Designing a minibinder against a bacterial NUDIX hydrolase

The binder covers a patch of this bacterial NUDIX hydrolase made of strands, loops and a short helical stretch, where aromatic side chains mix with polar and charged ones. The binder is a helical protein of 92 residues. All structures and binding outcomes here come from computation, and none has been measured.

Target sequence: MPHEPIQTWFIVLVAVRLGNRWLLVQEARNGYPWHLPAGRVDPGESFLEAARRETLEETGINIQLDGIVRIEHSPKADSTARVRVVFIAHPSGSSVPKHKPDQESLGAGWFTLDQMRTLKLRDDDLVELFEYLSKEPVLAPLTMLTVEGMPY

Starting binder: SEEKARQERIQAVIGQILAFIFELLADDDPNLRAAGQQLLDLIKAYRANGGKGVDQLVAQLRQKAQKFYKEFKNDDVAIILEKVSNLEKAAN

Each trial changes residues of the binder, starting from the best design so far, and is judged against that design.

Trial 1. What happens with histidine in place of Ala12, aspartate in place of Phe20 and glutamine in place of Glu23, all in helix 1? Result: predicted affinity falls sharply, and no reliable pose emerges. Originally, Ala12 rests on the target's Tyr32 and makes a backbone hydrogen bond to its Gln26, Phe20 lies against its His99, and Glu23 forms a salt bridge with its Arg21. Crowding, lost aromatic packing or lost charge could each contribute.

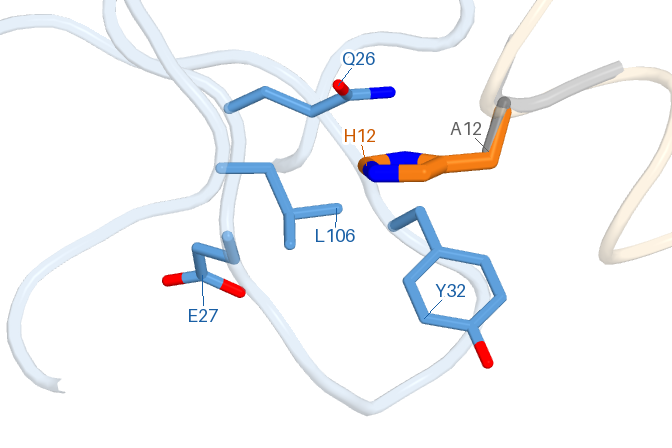
Histidine in place of Ala12, overlaid on the earlier pose near target Gln26 and Tyr32, with the old side chain gray, the new one orange and target residues blue. These views use one predicted model apiece and draw its polar contacts as dashes; the text follows the consensus of the predictions, so the two can differ.

Trial 2. How does helix 1 fare with histidine in place of Glu8, isoleucine in place of Gln16 and valine in place of Glu23? Result: a large predicted loss, with the binder's placement uncertain. Glu8 starts out against the target's Tyr32, and Gln16 hydrogen-bonds to the target's Gln26. Isoleucine and valine have nonpolar side chains, so neither that bond nor the Glu23 salt bridge can survive, a plausible cause.

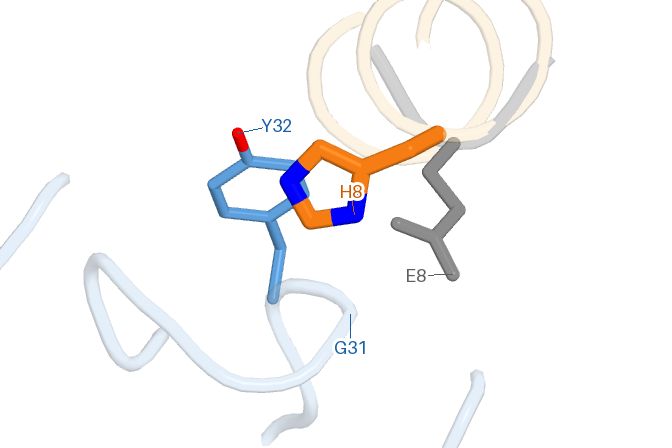
Histidine in place of Glu8, overlaid on the earlier pose near target Gly31 and Tyr32.

Trial 3. What about arginine in place of Glu8, methionine in place of Arg9 and leucine in place of Phe22? Result: the variant badly underperforms in silico and has no dependable pose. Arg9 only grazes the target's Tyr32, whereas Phe22, further along helix 1, packs against the target's Phe111 and Gln115. Leucine may cover that surface less well than a flat ring, though the charge reversal at position 8 could also matter.

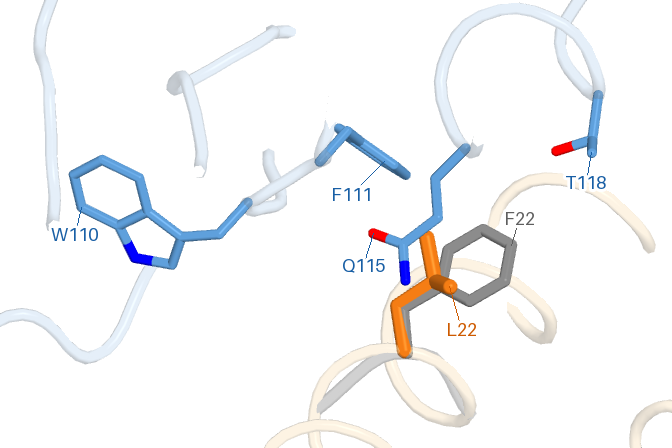
Leucine in place of Phe22, overlaid on the earlier pose near target Phe111 and Gln115.

Trial 4. What follows from aspartate in place of both Gly15 and Lys83? Result: predicted affinity is far lower, and the complex cannot be modelled with confidence. Gly15, in helix 1, lightly touches the target's Trp34 and Leu119, poor company for a charge. Lys83, in helix 4, hydrogen-bonds to the backbone of the target's His99, which a short acid is unlikely to do in the same way.

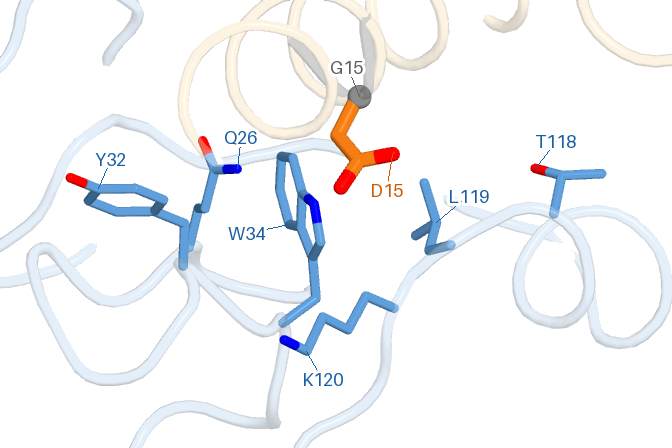
Aspartate in place of Gly15, overlaid on the earlier pose near target Trp34 and Leu119.

Trial 5. How does helix 1 respond to leucine in place of Gln16, asparagine in place of Ala19 and isoleucine in place of Ala26? Result: the combination is predicted to diminish binding greatly, leaving no trustworthy pose. Leucine cannot keep the hydrogen bond to the target's Gln26, and asparagine puts a larger, polar group where Ala19 meets the target's Phe111. Ala26 merely brushes the target's Arg21, so the other two changes are likelier suspects.

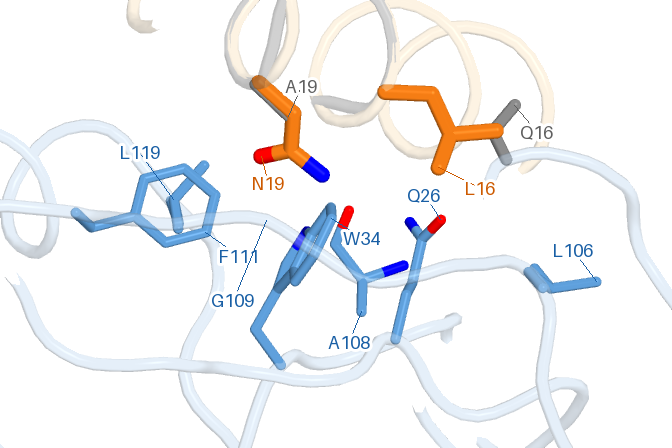
Asparagine in place of Ala19 and leucine in place of Gln16, overlaid on the earlier pose near target Phe111 and Gln26.

Trial 6. What does tyrosine in place of both Gly15 and Phe20 do? Result: predicted affinity drops steeply, and the pose is unresolved. Position 20 only gains a hydroxyl on the ring that meets the target's His99, but position 15 goes from no side chain to a bulky one. Together with trial 4, this suggests limited room beside the target's Trp34 and Leu119, although neither trial changes Gly15 alone.

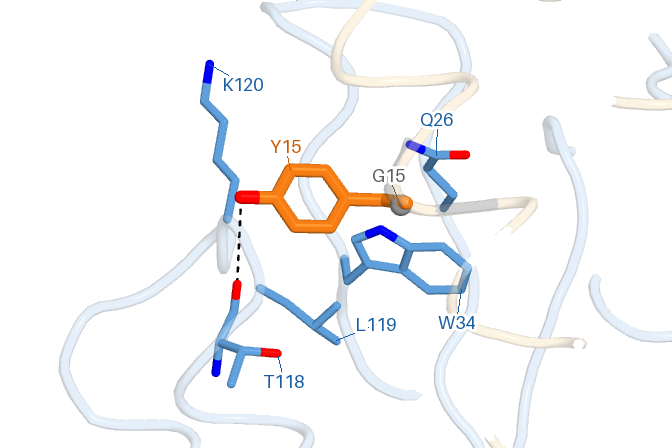
Tyrosine in place of Gly15, near target Trp34 and Leu119.

Trial 7. What comes of asparagine in place of Ala12, serine in place of Leu18 and proline in place of Arg47? Result: a heavy predicted loss, without a credible pose. Arg47 reaches from helix 2 to hydrogen-bond with the backbone of the target's Thr118. Proline cannot do that and may distort the helix. Leu18, in helix 1, only skims the target's Thr118 and Leu119, while asparagine may crowd the site of Ala12.

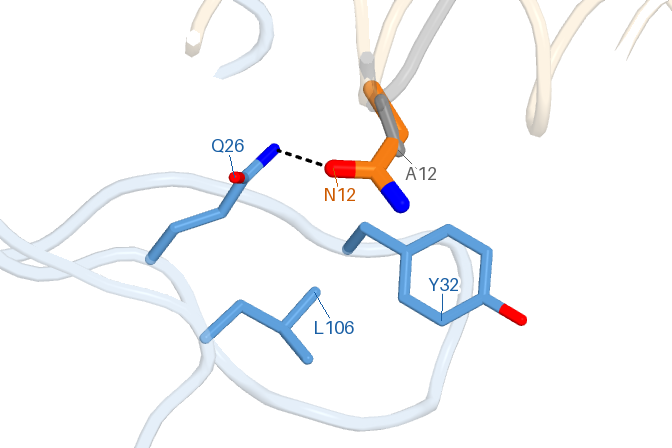
Asparagine in place of Ala12, near target Gln26 and Tyr32.

Trial 8. What is the effect on helix 1 of leucine in place of Glu8, asparagine in place of Gln11 and glutamine in place of Leu25? Result: predicted affinity rises, and all three changes are carried forward. Leu8 packs against the target's Gly31 as well as its Tyr32, which suggests that a nonpolar side chain suits this loop. Positions 11 and 25, previously without steady contact, now graze the target's Lys120 and Gln115, respectively. The gain belongs to the set, and comes although the binder's Glu82 loses its salt bridge to the target's Lys100.

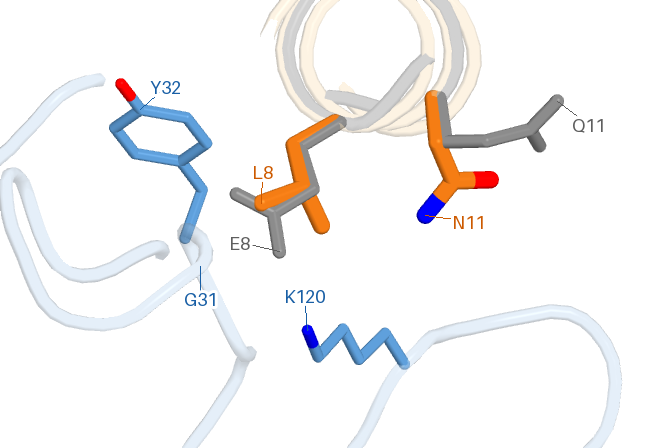
Leucine in place of Glu8 and asparagine in place of Gln11, near target Gly31, Tyr32 and Lys120.

Trial 9. What happens with glutamine in place of Leu8 and methionine in place of Leu18? Result: predicted affinity is lower. Gln8 still meets the target's Tyr32 but loses its Gly31. Met18 keeps a faint contact with the target's Thr118 and loses the one with Leu119. Thinner packing at either site could account for the decline.

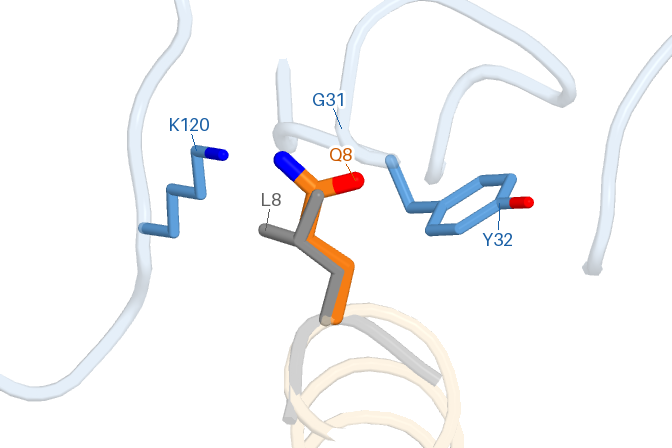
Glutamine in place of Leu8, near target Gly31 and Tyr32.

Trial 10. What about serine in place of Asp27, in a loop, and alanine in place of Lys70, in helix 3? Result: this pair is predicted to boost binding, and the variant becomes the best design so far. Neither position touches the target steadily before or after, so contacts do not explain the gain. An effect on the binder's own fold is possible.

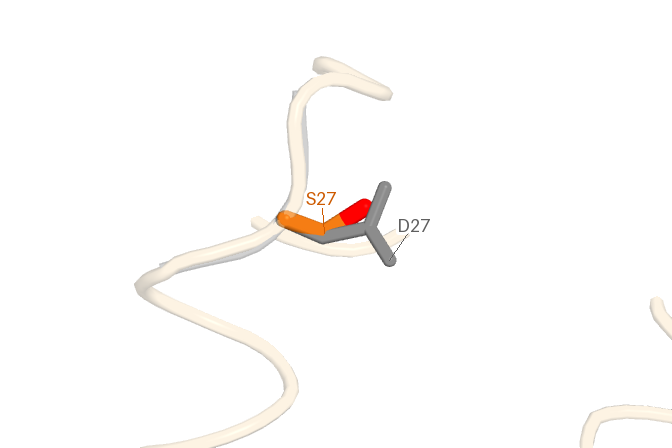
Serine in place of Asp27, with no target residue close enough to draw.

Trial 11. How does the design fare with tyrosine in place of Phe22 and glutamine in place of Glu23? Result: predicted affinity is about the same, and the changes are not kept. Tyr22 preserves the packing against the target's Phe111 and Gln115 and adds a hydrogen bond to its Thr118. Gln23 holds the target's Arg21 through a hydrogen bond instead of a salt bridge. The two effects may offset each other, or both may be small.

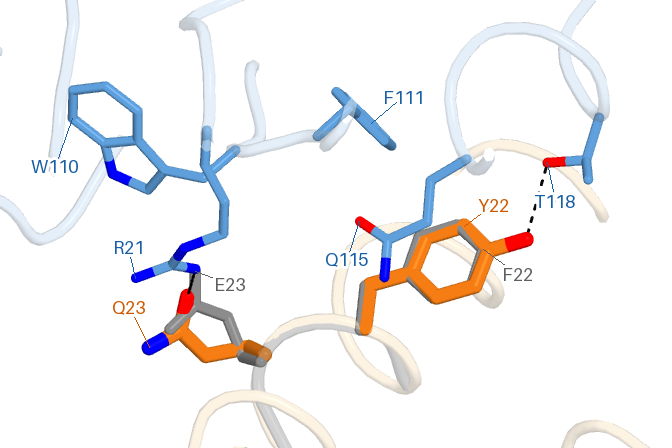
Tyrosine in place of Phe22 and glutamine in place of Glu23, near target Arg21, Phe111, Gln115 and Thr118.

Trial 12. What follows from leucine in place of Ala12, proline in place of Ala26 and leucine in place of Lys83? Result: the variant underperforms severely in silico, and its pose is in doubt. Like histidine and asparagine, leucine may be too large where Ala12 approaches the target's Gln26 and Tyr32. Proline could also disturb helix 1, and Leu83 has no side-chain donor for the backbone of the target's His99.

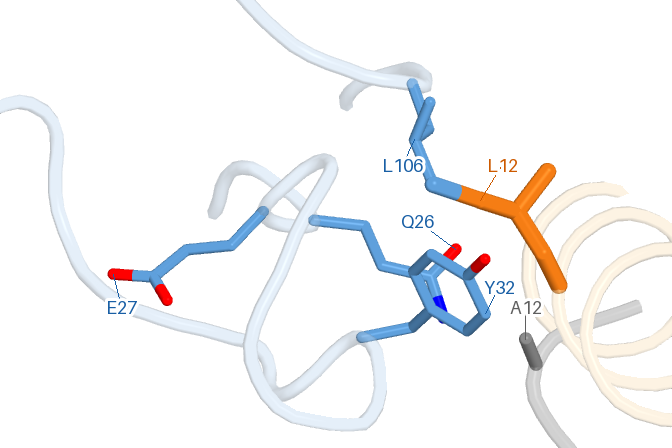
Leucine in place of Ala12, near target Gln26 and Tyr32.

Trial 13. What is the effect of histidine in place of Leu18, glutamine in place of Arg47 and tyrosine in place of Glu82? Result: predicted affinity falls a long way. His18 and Gln47 both lose steady contact, giving up their hold around the target's Thr118, perhaps because glutamine lacks arginine's reach. In helix 4, position 82 trades a light touch on the target's His99 for one on its Lys100. The binder's Lys83 gains packing against that His99, evidently too little to compensate.

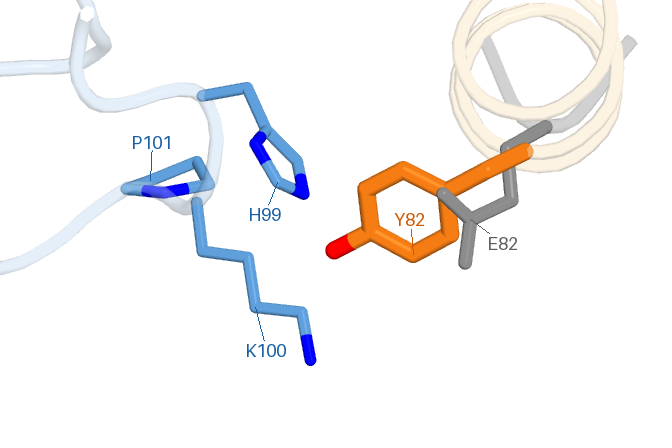
Tyrosine in place of Glu82, near target His99 and Lys100.

Trial 14. What does threonine in place of both Phe22 and Arg47 do? Result: a large predicted loss, with no convincing pose. Threonine is short and tends to disfavor helices. It probably neither covers the target's Phe111 and Gln115 as the ring does nor reaches the backbone of its Thr118, weakening neighboring contacts together.

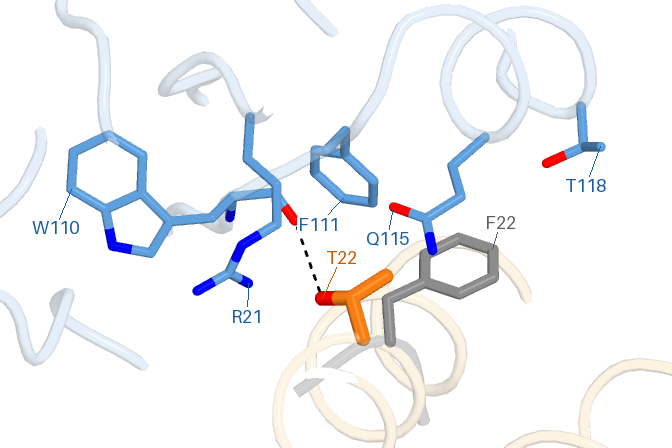
Threonine in place of Phe22, near target Phe111, Gln115 and Thr118.

Trial 15. What about arginine in place of Leu18, tyrosine in place of Phe20 and serine in place of Arg47? Result: predicted affinity is much lower, and the binder cannot be placed reliably. Serine is probably too short to bond to the target's Thr118, and Arg18 brings a charge near the target's Leu119. As in trial 6, more drastic changes obscure how Tyr20 suits the target's His99.

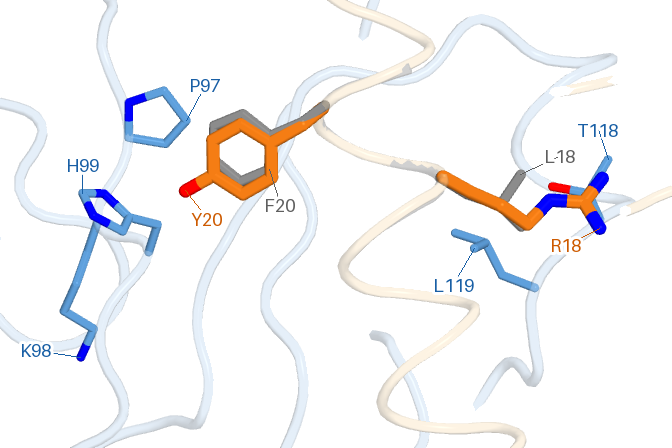
Arginine in place of Leu18 and tyrosine in place of Phe20, overlaid on the earlier pose near target His99, Thr118 and Leu119.

Trial 16. What comes of phenylalanine in place of Leu8 and proline in place of Ala26? Result: these changes are predicted to diminish binding sharply. Phe8 keeps the packing against the target's Gly31 and Tyr32, and the binder's Gln25 gains a hydrogen bond to the target's Gln115. Pro26 loses only a faint contact with the target's Arg21, so contacts hardly explain the size of the drop. Proline may strain the end of helix 1.

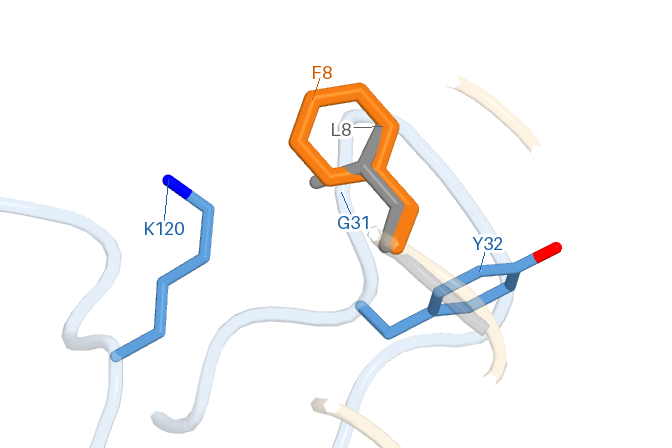
Phenylalanine in place of Leu8, near target Gly31 and Tyr32.

Trial 17. What happens with glutamate in place of Leu8 and aspartate in place of Glu23? Result: the variant underperforms in silico. Asp23, though shorter, retains the salt bridge with the target's Arg21. Glu8 meets the target's Tyr32 but misses its Gly31, just as glutamine does in trial 9. This supports a preference for leucine, without excluding a cost from aspartate.

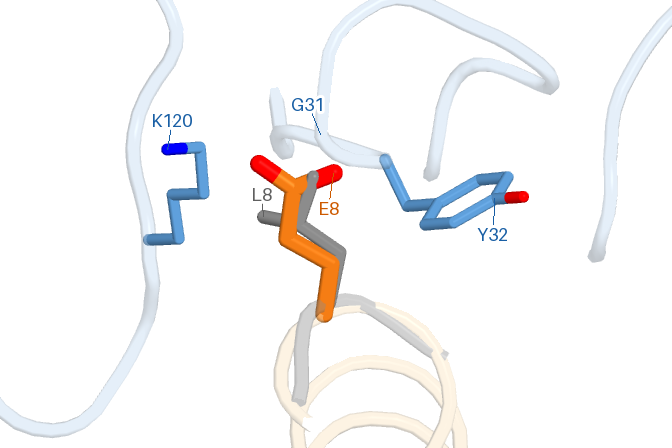
Glutamate in place of Leu8, near target Gly31 and Tyr32.

Trial 18. How does the design respond to threonine in place of Phe20, tyrosine in place of Glu23 and histidine in place of Arg47? Result: predicted affinity falls steeply. Thr20 no longer holds the target's His99, and His47 loses the bond to its Thr118. Tyr23 packs against the target's Trp110 but gives up the salt bridge with Arg21. The new packing apparently cannot repay those losses.

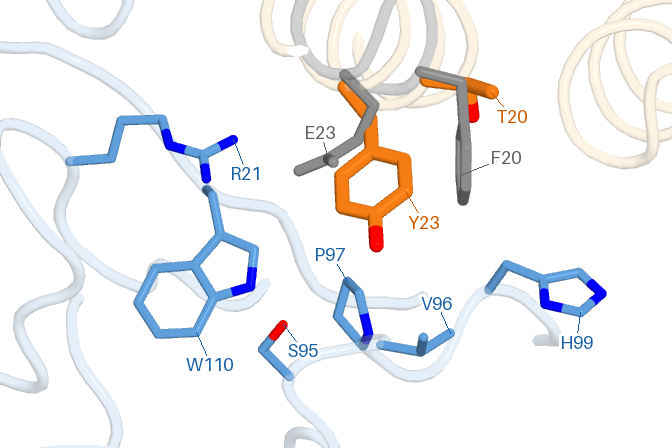
Tyrosine in place of Glu23 and threonine in place of Phe20, near target Arg21, His99 and Trp110.

The best design overall comes from trial 10. It carries Leu8, Asn11, Gln25, Ser27 and Ala70, outperforms the starting binder in silico and has a confidently modelled interface.

Final binder: SEEKARQLRINAVIGQILAFIFELQASDDPNLRAAGQQLLDLIKAYRANGGKGVDQLVAQLRQKAQKFYAEFKNDDVAIILEKVSNLEKAAN

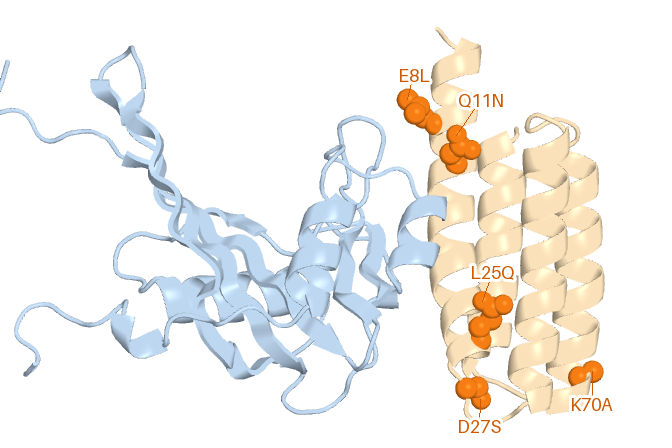
The final complex, with the target pale blue, the binder pale orange and side chains that differ from the start as orange spheres.

What does this target want from a binder? Every trial combines changes, so preferences at single positions are inferences. Helix 1 carries most of the interface. The predictions favor leucine at position 8 against the target's Gly31 and Tyr32, small residues at 12, 15 and 19, and glutamine at 16 for the target's Gln26. They favor phenylalanine at 20 against the target's His99, an aromatic ring at 22 against its Phe111 and Gln115, and a hydrogen-bonding partner at 23 for its Arg21, either glutamate or, alongside Tyr22, glutamine.

From the other helices, the predictions favor keeping Arg47 for the backbone of the target's Thr118, and Ile79 and Lys83 for its His99, though Ile79 is never varied. They argue against bulk at 12 or 15, replacing Leu18, shortening the side chains at 47 or 83, putting proline in the helices, and trading established polar contacts for hydrophobic ones.